Q: A loop phenylalanine sits beside several helical leucines in this site on an HTH myb-type domain-containing protein from Sphingomonadales. How does an 87-residue minibinder meet it?

The target is MNTETAPKEAVRKARKYCVAQKARDDRLLRCLRILEAAADEGKECPTNAYLADMLGYAAPNMASGVVSLLETMGFIKVQRGRRNRVVTIVKTGSRTAGTVTSRKPGDWTEDQDAILMDGLAEGVGFTEIGRIVHKSKHACISRFNKLAAEMGEQAI

The starting binder is MERRRERRFLPFDLKEEGNRYTVSRSAFLELIRAYNFDPELLRAKEASIKSDPEAAGLFLKLLLSQDGIEPDGFVYREGDYYIVEVD

A: The binder's fourth helix lies against that residue, target F75, and nearby L28, L29, L32 and M73. All structures and binding effects here are computed estimates, not measurements. Mutations are in the binder, and the partners they touch are the target's.

Q: Does L to V at position 58, with L to I at position 62, favour binding?

A: Both leucines, on the fourth helix, touch L28 and M73. Position 58 also meets D25, while 62 reaches L29, L70 and F75. The pair is predicted to disfavour binding, and no reliable pose emerges. Beta-branched side chains may suit this helix poorly, though neither mutation is isolated.

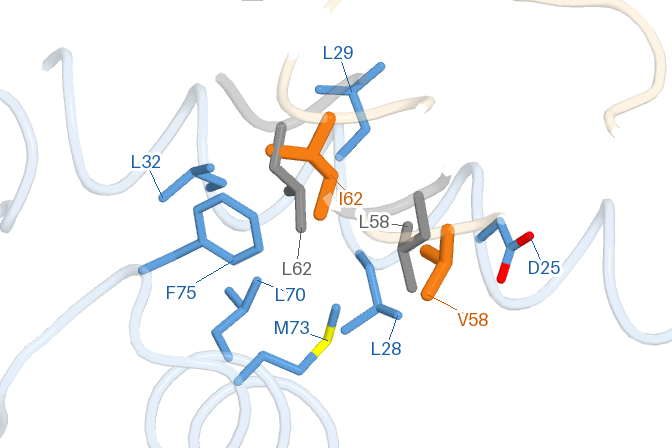
L to V at position 58 and L to I at position 62 near L28, M73 and F75, with old side chains gray, new ones orange and target residues blue. Here and below, any dashes link polar atoms that lie close in one sampled model; the description keeps to bonds found in a majority of the models.

Q: How does L to F at position 58 change binding?

A: That leucine rests against D25, L28 and M73. Predicted binding erodes sharply, and the mutant cannot be placed with confidence. The ring is perhaps too bulky.

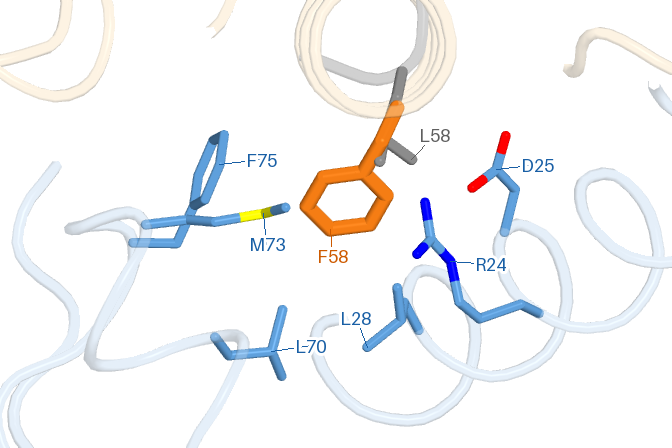
L to F at position 58, with target D25, L28 and M73.

Q: Is Y to W at position 35, with F to M at position 37, a gain?

A: In this loop, the tyrosine touches K91 and the phenylalanine G74 and F75. No, modelled binding is about the same. The binder shifts, with tryptophan taking over G74 and F75 while methionine grazes M73, so one ring may substitute for another.

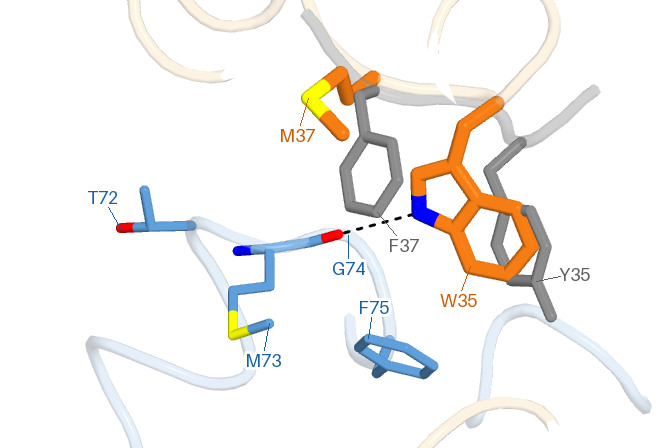
Y to W at position 35 and F to M at position 37, with target M73, G74 and F75.

Q: What would you anticipate from D to N at position 38 and K to R at position 61?

A: The loop aspartate brushes K77, and the helical lysine skims K22, D25, D26 and L29. A decline is predicted. Without a dependable pose, the cause is unclear.

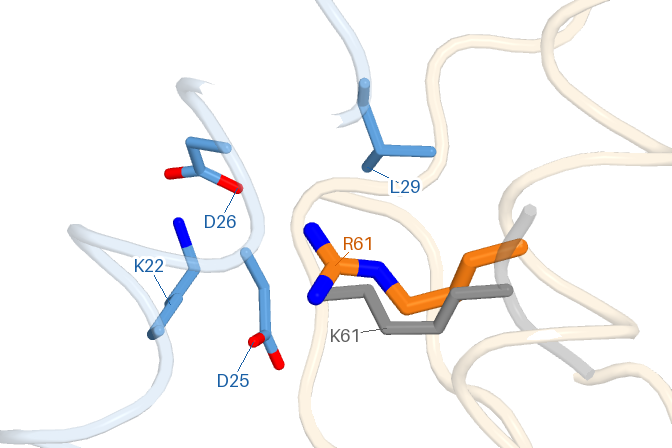
K to R at position 61, with target D25, D26 and L29.

Q: Do L to E at position 63 and F to Y at position 74 favour binding?

A: The helical leucine meets F75, and the phenylalanine, on a strand, covers C18, V19 and K22. Together they disfavour computed binding and leave the pose uncertain. A charge beside F75 could be costly, but the added hydroxyl may also matter.

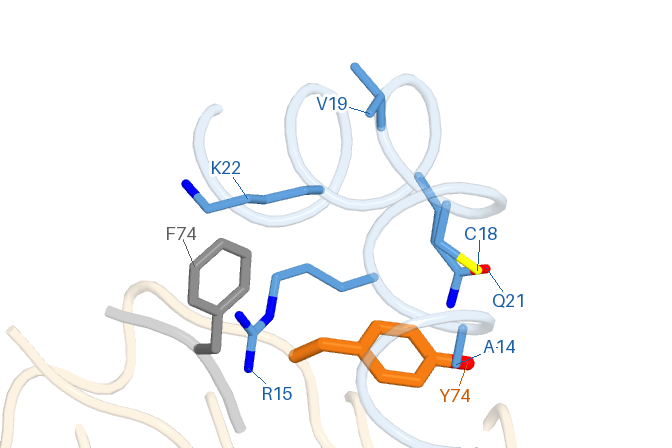
F to Y at position 74, with target C18, V19 and K22.

Q: How does F to V at position 59 affect binding?

A: This fourth-helix ring presses on M73 and F75. The mutation greatly boosts predicted binding, and the mutant becomes the running best. Valine only grazes those residues, and binder Q66 loses F75. Binder Y35, however, gains contact with F75 and V90, plus a hydrogen bond to the F75 backbone. Removing bulk plausibly lets that binder loop settle closer.

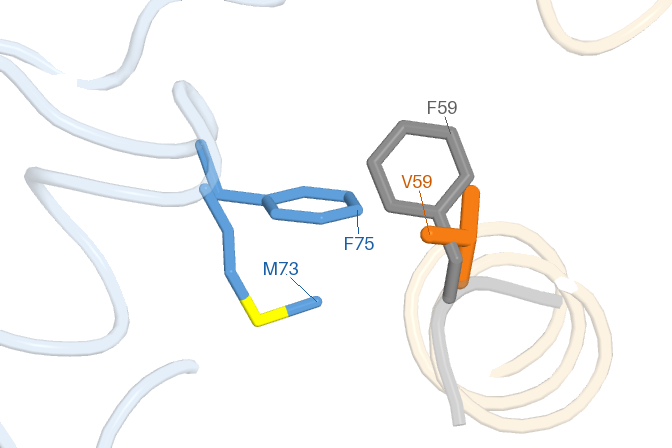
F to V at position 59, with target M73 and F75.

Q: Is L to G at position 62, with F to H at position 74, a gain on that design?

A: The leucine nestles among L28, L29, L32, L70, M73 and F75, and the phenylalanine meets C18 and K22. No, the predicted loss is large, with no trustworthy pose. Glycine probably empties the hydrophobic centre and loosens the helix, though histidine's share is unknown.

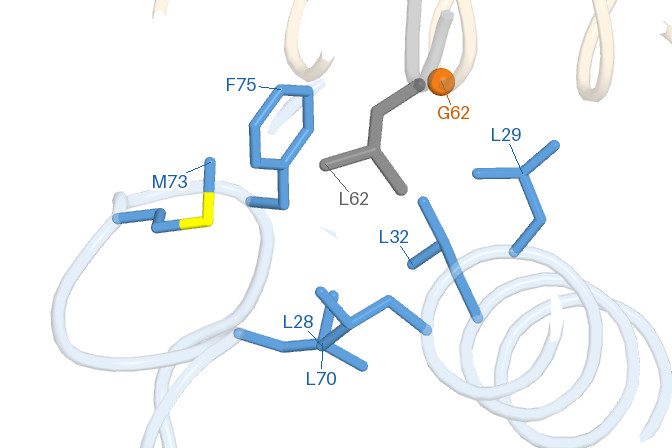
L to G at position 62, with target L29, L32, M73 and F75.

Q: What do you expect from E to R at position 54?

A: The glutamate, on the fourth helix, lightly touches Y17 and Q21. I expect a steep decline. Arginine lies against Y17 and hydrogen-bonds to it, but the binder moves and its P71 loses L29. That displacement may outweigh the new bond.

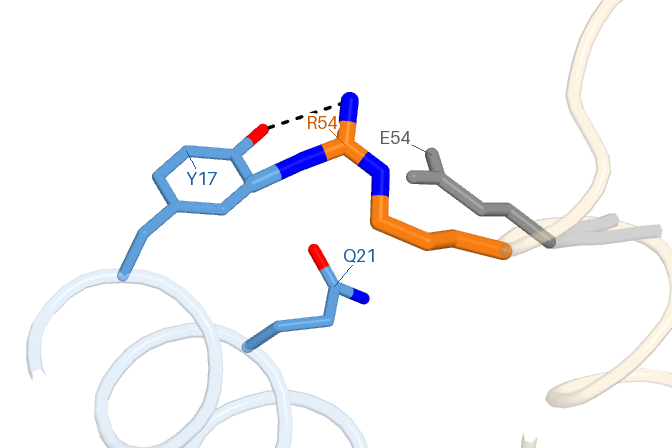
E to R at position 54, with target Y17 and Q21.

Q: Do N to Y at position 36 and K to Y at position 61 favour binding?

A: The asparagine hydrogen-bonds to the K91 backbone, while the lysine forms a salt bridge with D25 and touches L29. The pair strongly disfavours modelled binding. No convincing pose results, possibly because both polar links are disrupted.

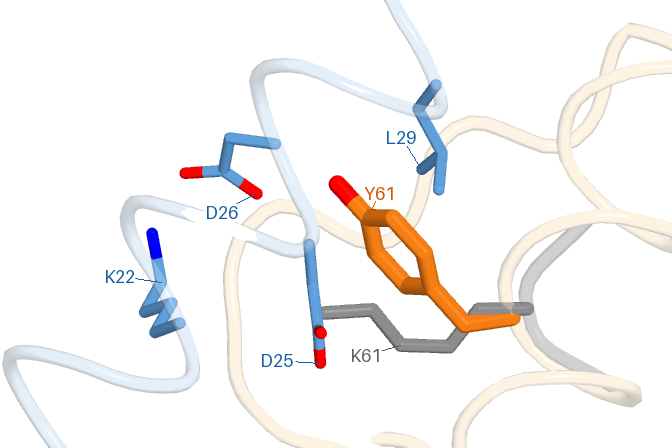
K to Y at position 61, with target D25, D26 and L29.

Q: How do Y to W at position 35 and D to E at position 67 change binding?

A: The tyrosine touches F75, V90 and K91 and bonds to the F75 backbone, while the aspartate pairs with K91. Predicted binding erodes. The packing and salt bridge survive, but the hydrogen bond goes, which may matter when a bulky ring remains. The longer acid could also contribute.

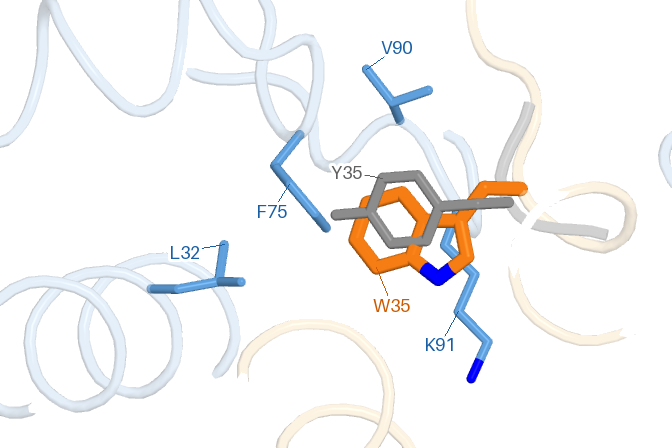
Y to W at position 35, with target F75, V90 and K91.

Q: Should R to D at position 7, with Y to R at position 35, count as a gain?

A: Position 7, on the first helix, has no lasting target contact, and the tyrosine sits as just described. Yes, predicted binding improves, and both mutations enter the running best. The new arginine touches K91 despite their like charges, and binder Q66 regains F75. With the tyrosine's bond gone, these contacts don't readily explain the gain.

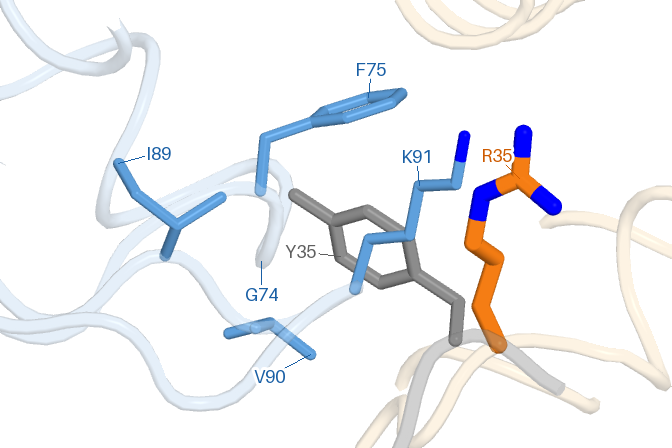
Y to R at position 35, with target F75, V90 and K91.

Q: What would you anticipate from A to S at position 34 and R to N at position 35?

A: The alanine, on the second helix, has no stable partner, and the arginine lies against K91. An improvement is predicted, so both carry forward. Serine also lacks a steady contact, asparagine keeps K91, and binder N36 gains a hydrogen bond to the K91 backbone. Relief of charge repulsion is plausible, though serine may contribute.

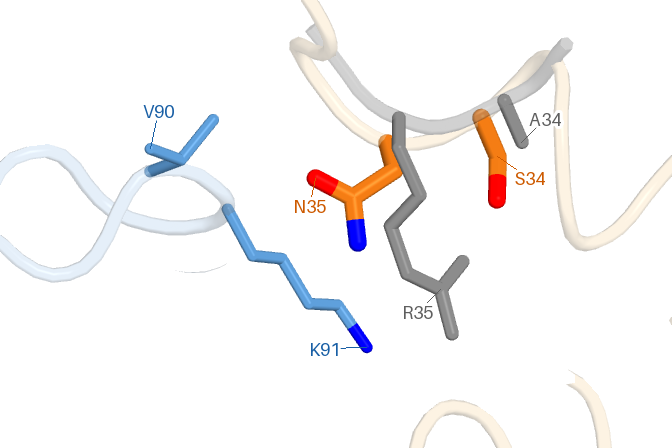
A to S at position 34 and R to N at position 35, with target V90 and K91.

Q: On this running best, does E to R at position 54 favour or disfavour binding?

A: The glutamate again skims Y17 and Q21. In the prediction, it does neither, so glutamate stays. Arginine touches and hydrogen-bonds to both, but binder E70 loses its salt bridge with R33. The effects may cancel, and the earlier steep decline suggests that the surrounding design matters.

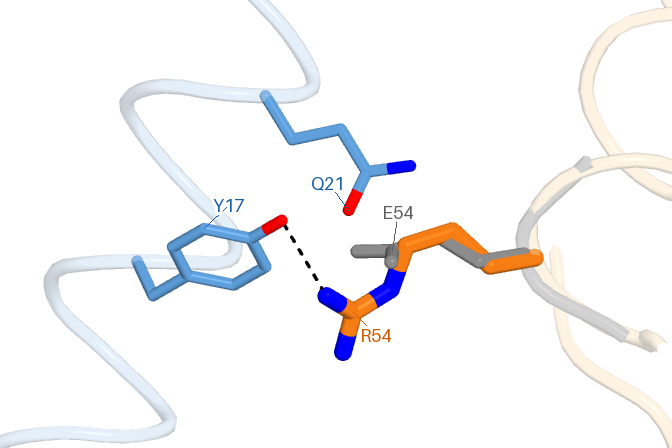
E to R at position 54, beside target Y17 and Q21.

Q: How does K to Y at position 61 alone change binding?

A: The lysine now pairs with D26 and touches L29. Computed binding erodes. Tyrosine contacts D25 and L29 and hydrogen-bonds to D26, while binder D72 loses its backbone bond with K22 and sits near the like-charged D26. This acidic patch seems to prefer lysine's charge to a neutral ring.

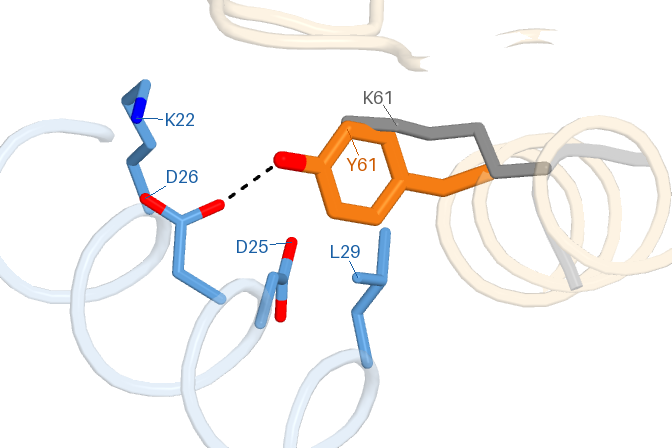
K to Y at position 61, with target K22, D25, D26 and L29.

Q: Is S to I at position 48, with A to Q at position 55, a gain?

A: Neither helical residue consistently touches the target. No, predicted binding falls sharply. Both replacements brush M73 and the binder shifts. It picks up contacts with G74, F75 and Q21, but its N36 loses V90 and K91. The larger side chains may lever that loop away.

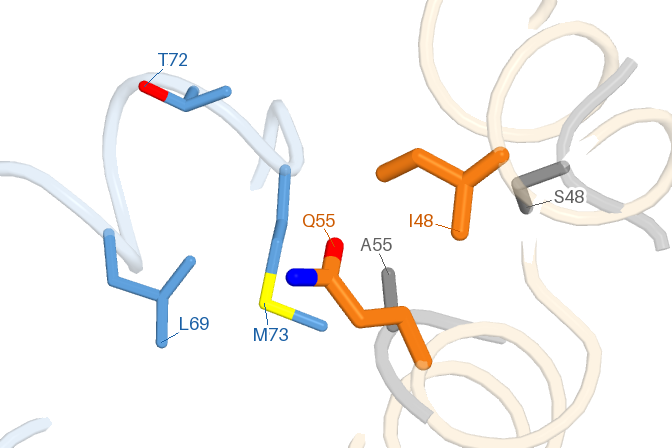
S to I at position 48 and A to Q at position 55, with target L69, T72 and M73.

Q: What do you expect from L to A at position 41 and S to Y at position 65?

A: The third-helix leucine grazes T72, M73 and G74, while the fourth-helix serine touches L29 and hydrogen-bonds to R33. I expect a decline. Alanine loses T72, and tyrosine keeps serine's contacts while leaning on R33. Binder N36 loses its bond to V90, and binder R8 approaches the like-charged K91. Those indirect changes may be the cost.

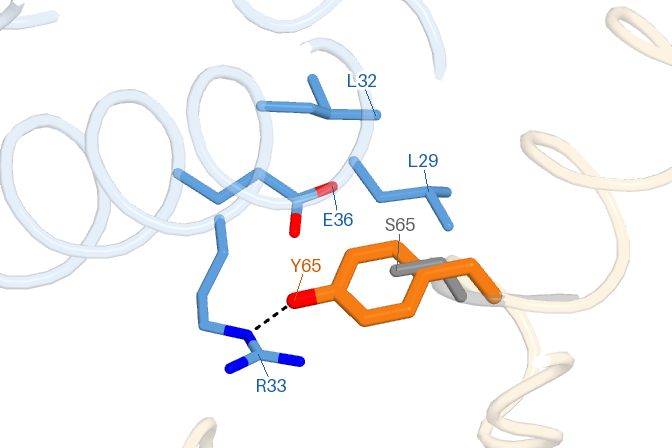
S to Y at position 65, with target L29 and R33.

Q: Which design comes out best overall?

A: The one carrying D7, S34, N35 and V59, predicted to bind far better than the start, with a confidently modelled interface.

Its sequence is MERRREDRFLPFDLKEEGNRYTVSRSAFLELIRSNNFDPELLRAKEASIKSDPEAAGLVLKLLLSQDGIEPDGFVYREGDYYIVEVD

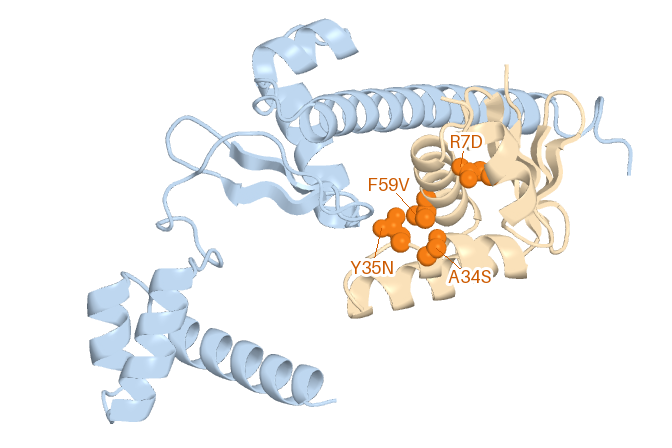
The final complex, with the target pale blue, the binder pale orange and side chains that differ from the start as orange spheres.

Q: What does this target want from a binder?

A: The predictions favour leucines at binder positions 58, 62 and 63 on the hydrophobic patch around target M73 and F75, with a smaller valine at 59. Binder F37 covers G74 and F75, and binder F74 covers C18, V19 and K22.

Around that core, they favour complementary charges: binder D38, K61, D67 and E70 pair with target K77, D26, K91 and R33, respectively. Binder N36 hydrogen-bonds to the V90 and K91 backbone, binder S65 to R33 and binder Q66 to E36, while a neutral asparagine suits position 35.

They argue against aromatic rings at 58, 59 and 61. Less certainly, since those mutations come in pairs, they also discourage glycine at 62, an acid at 63 and extra bulk at 36, 48 and 55.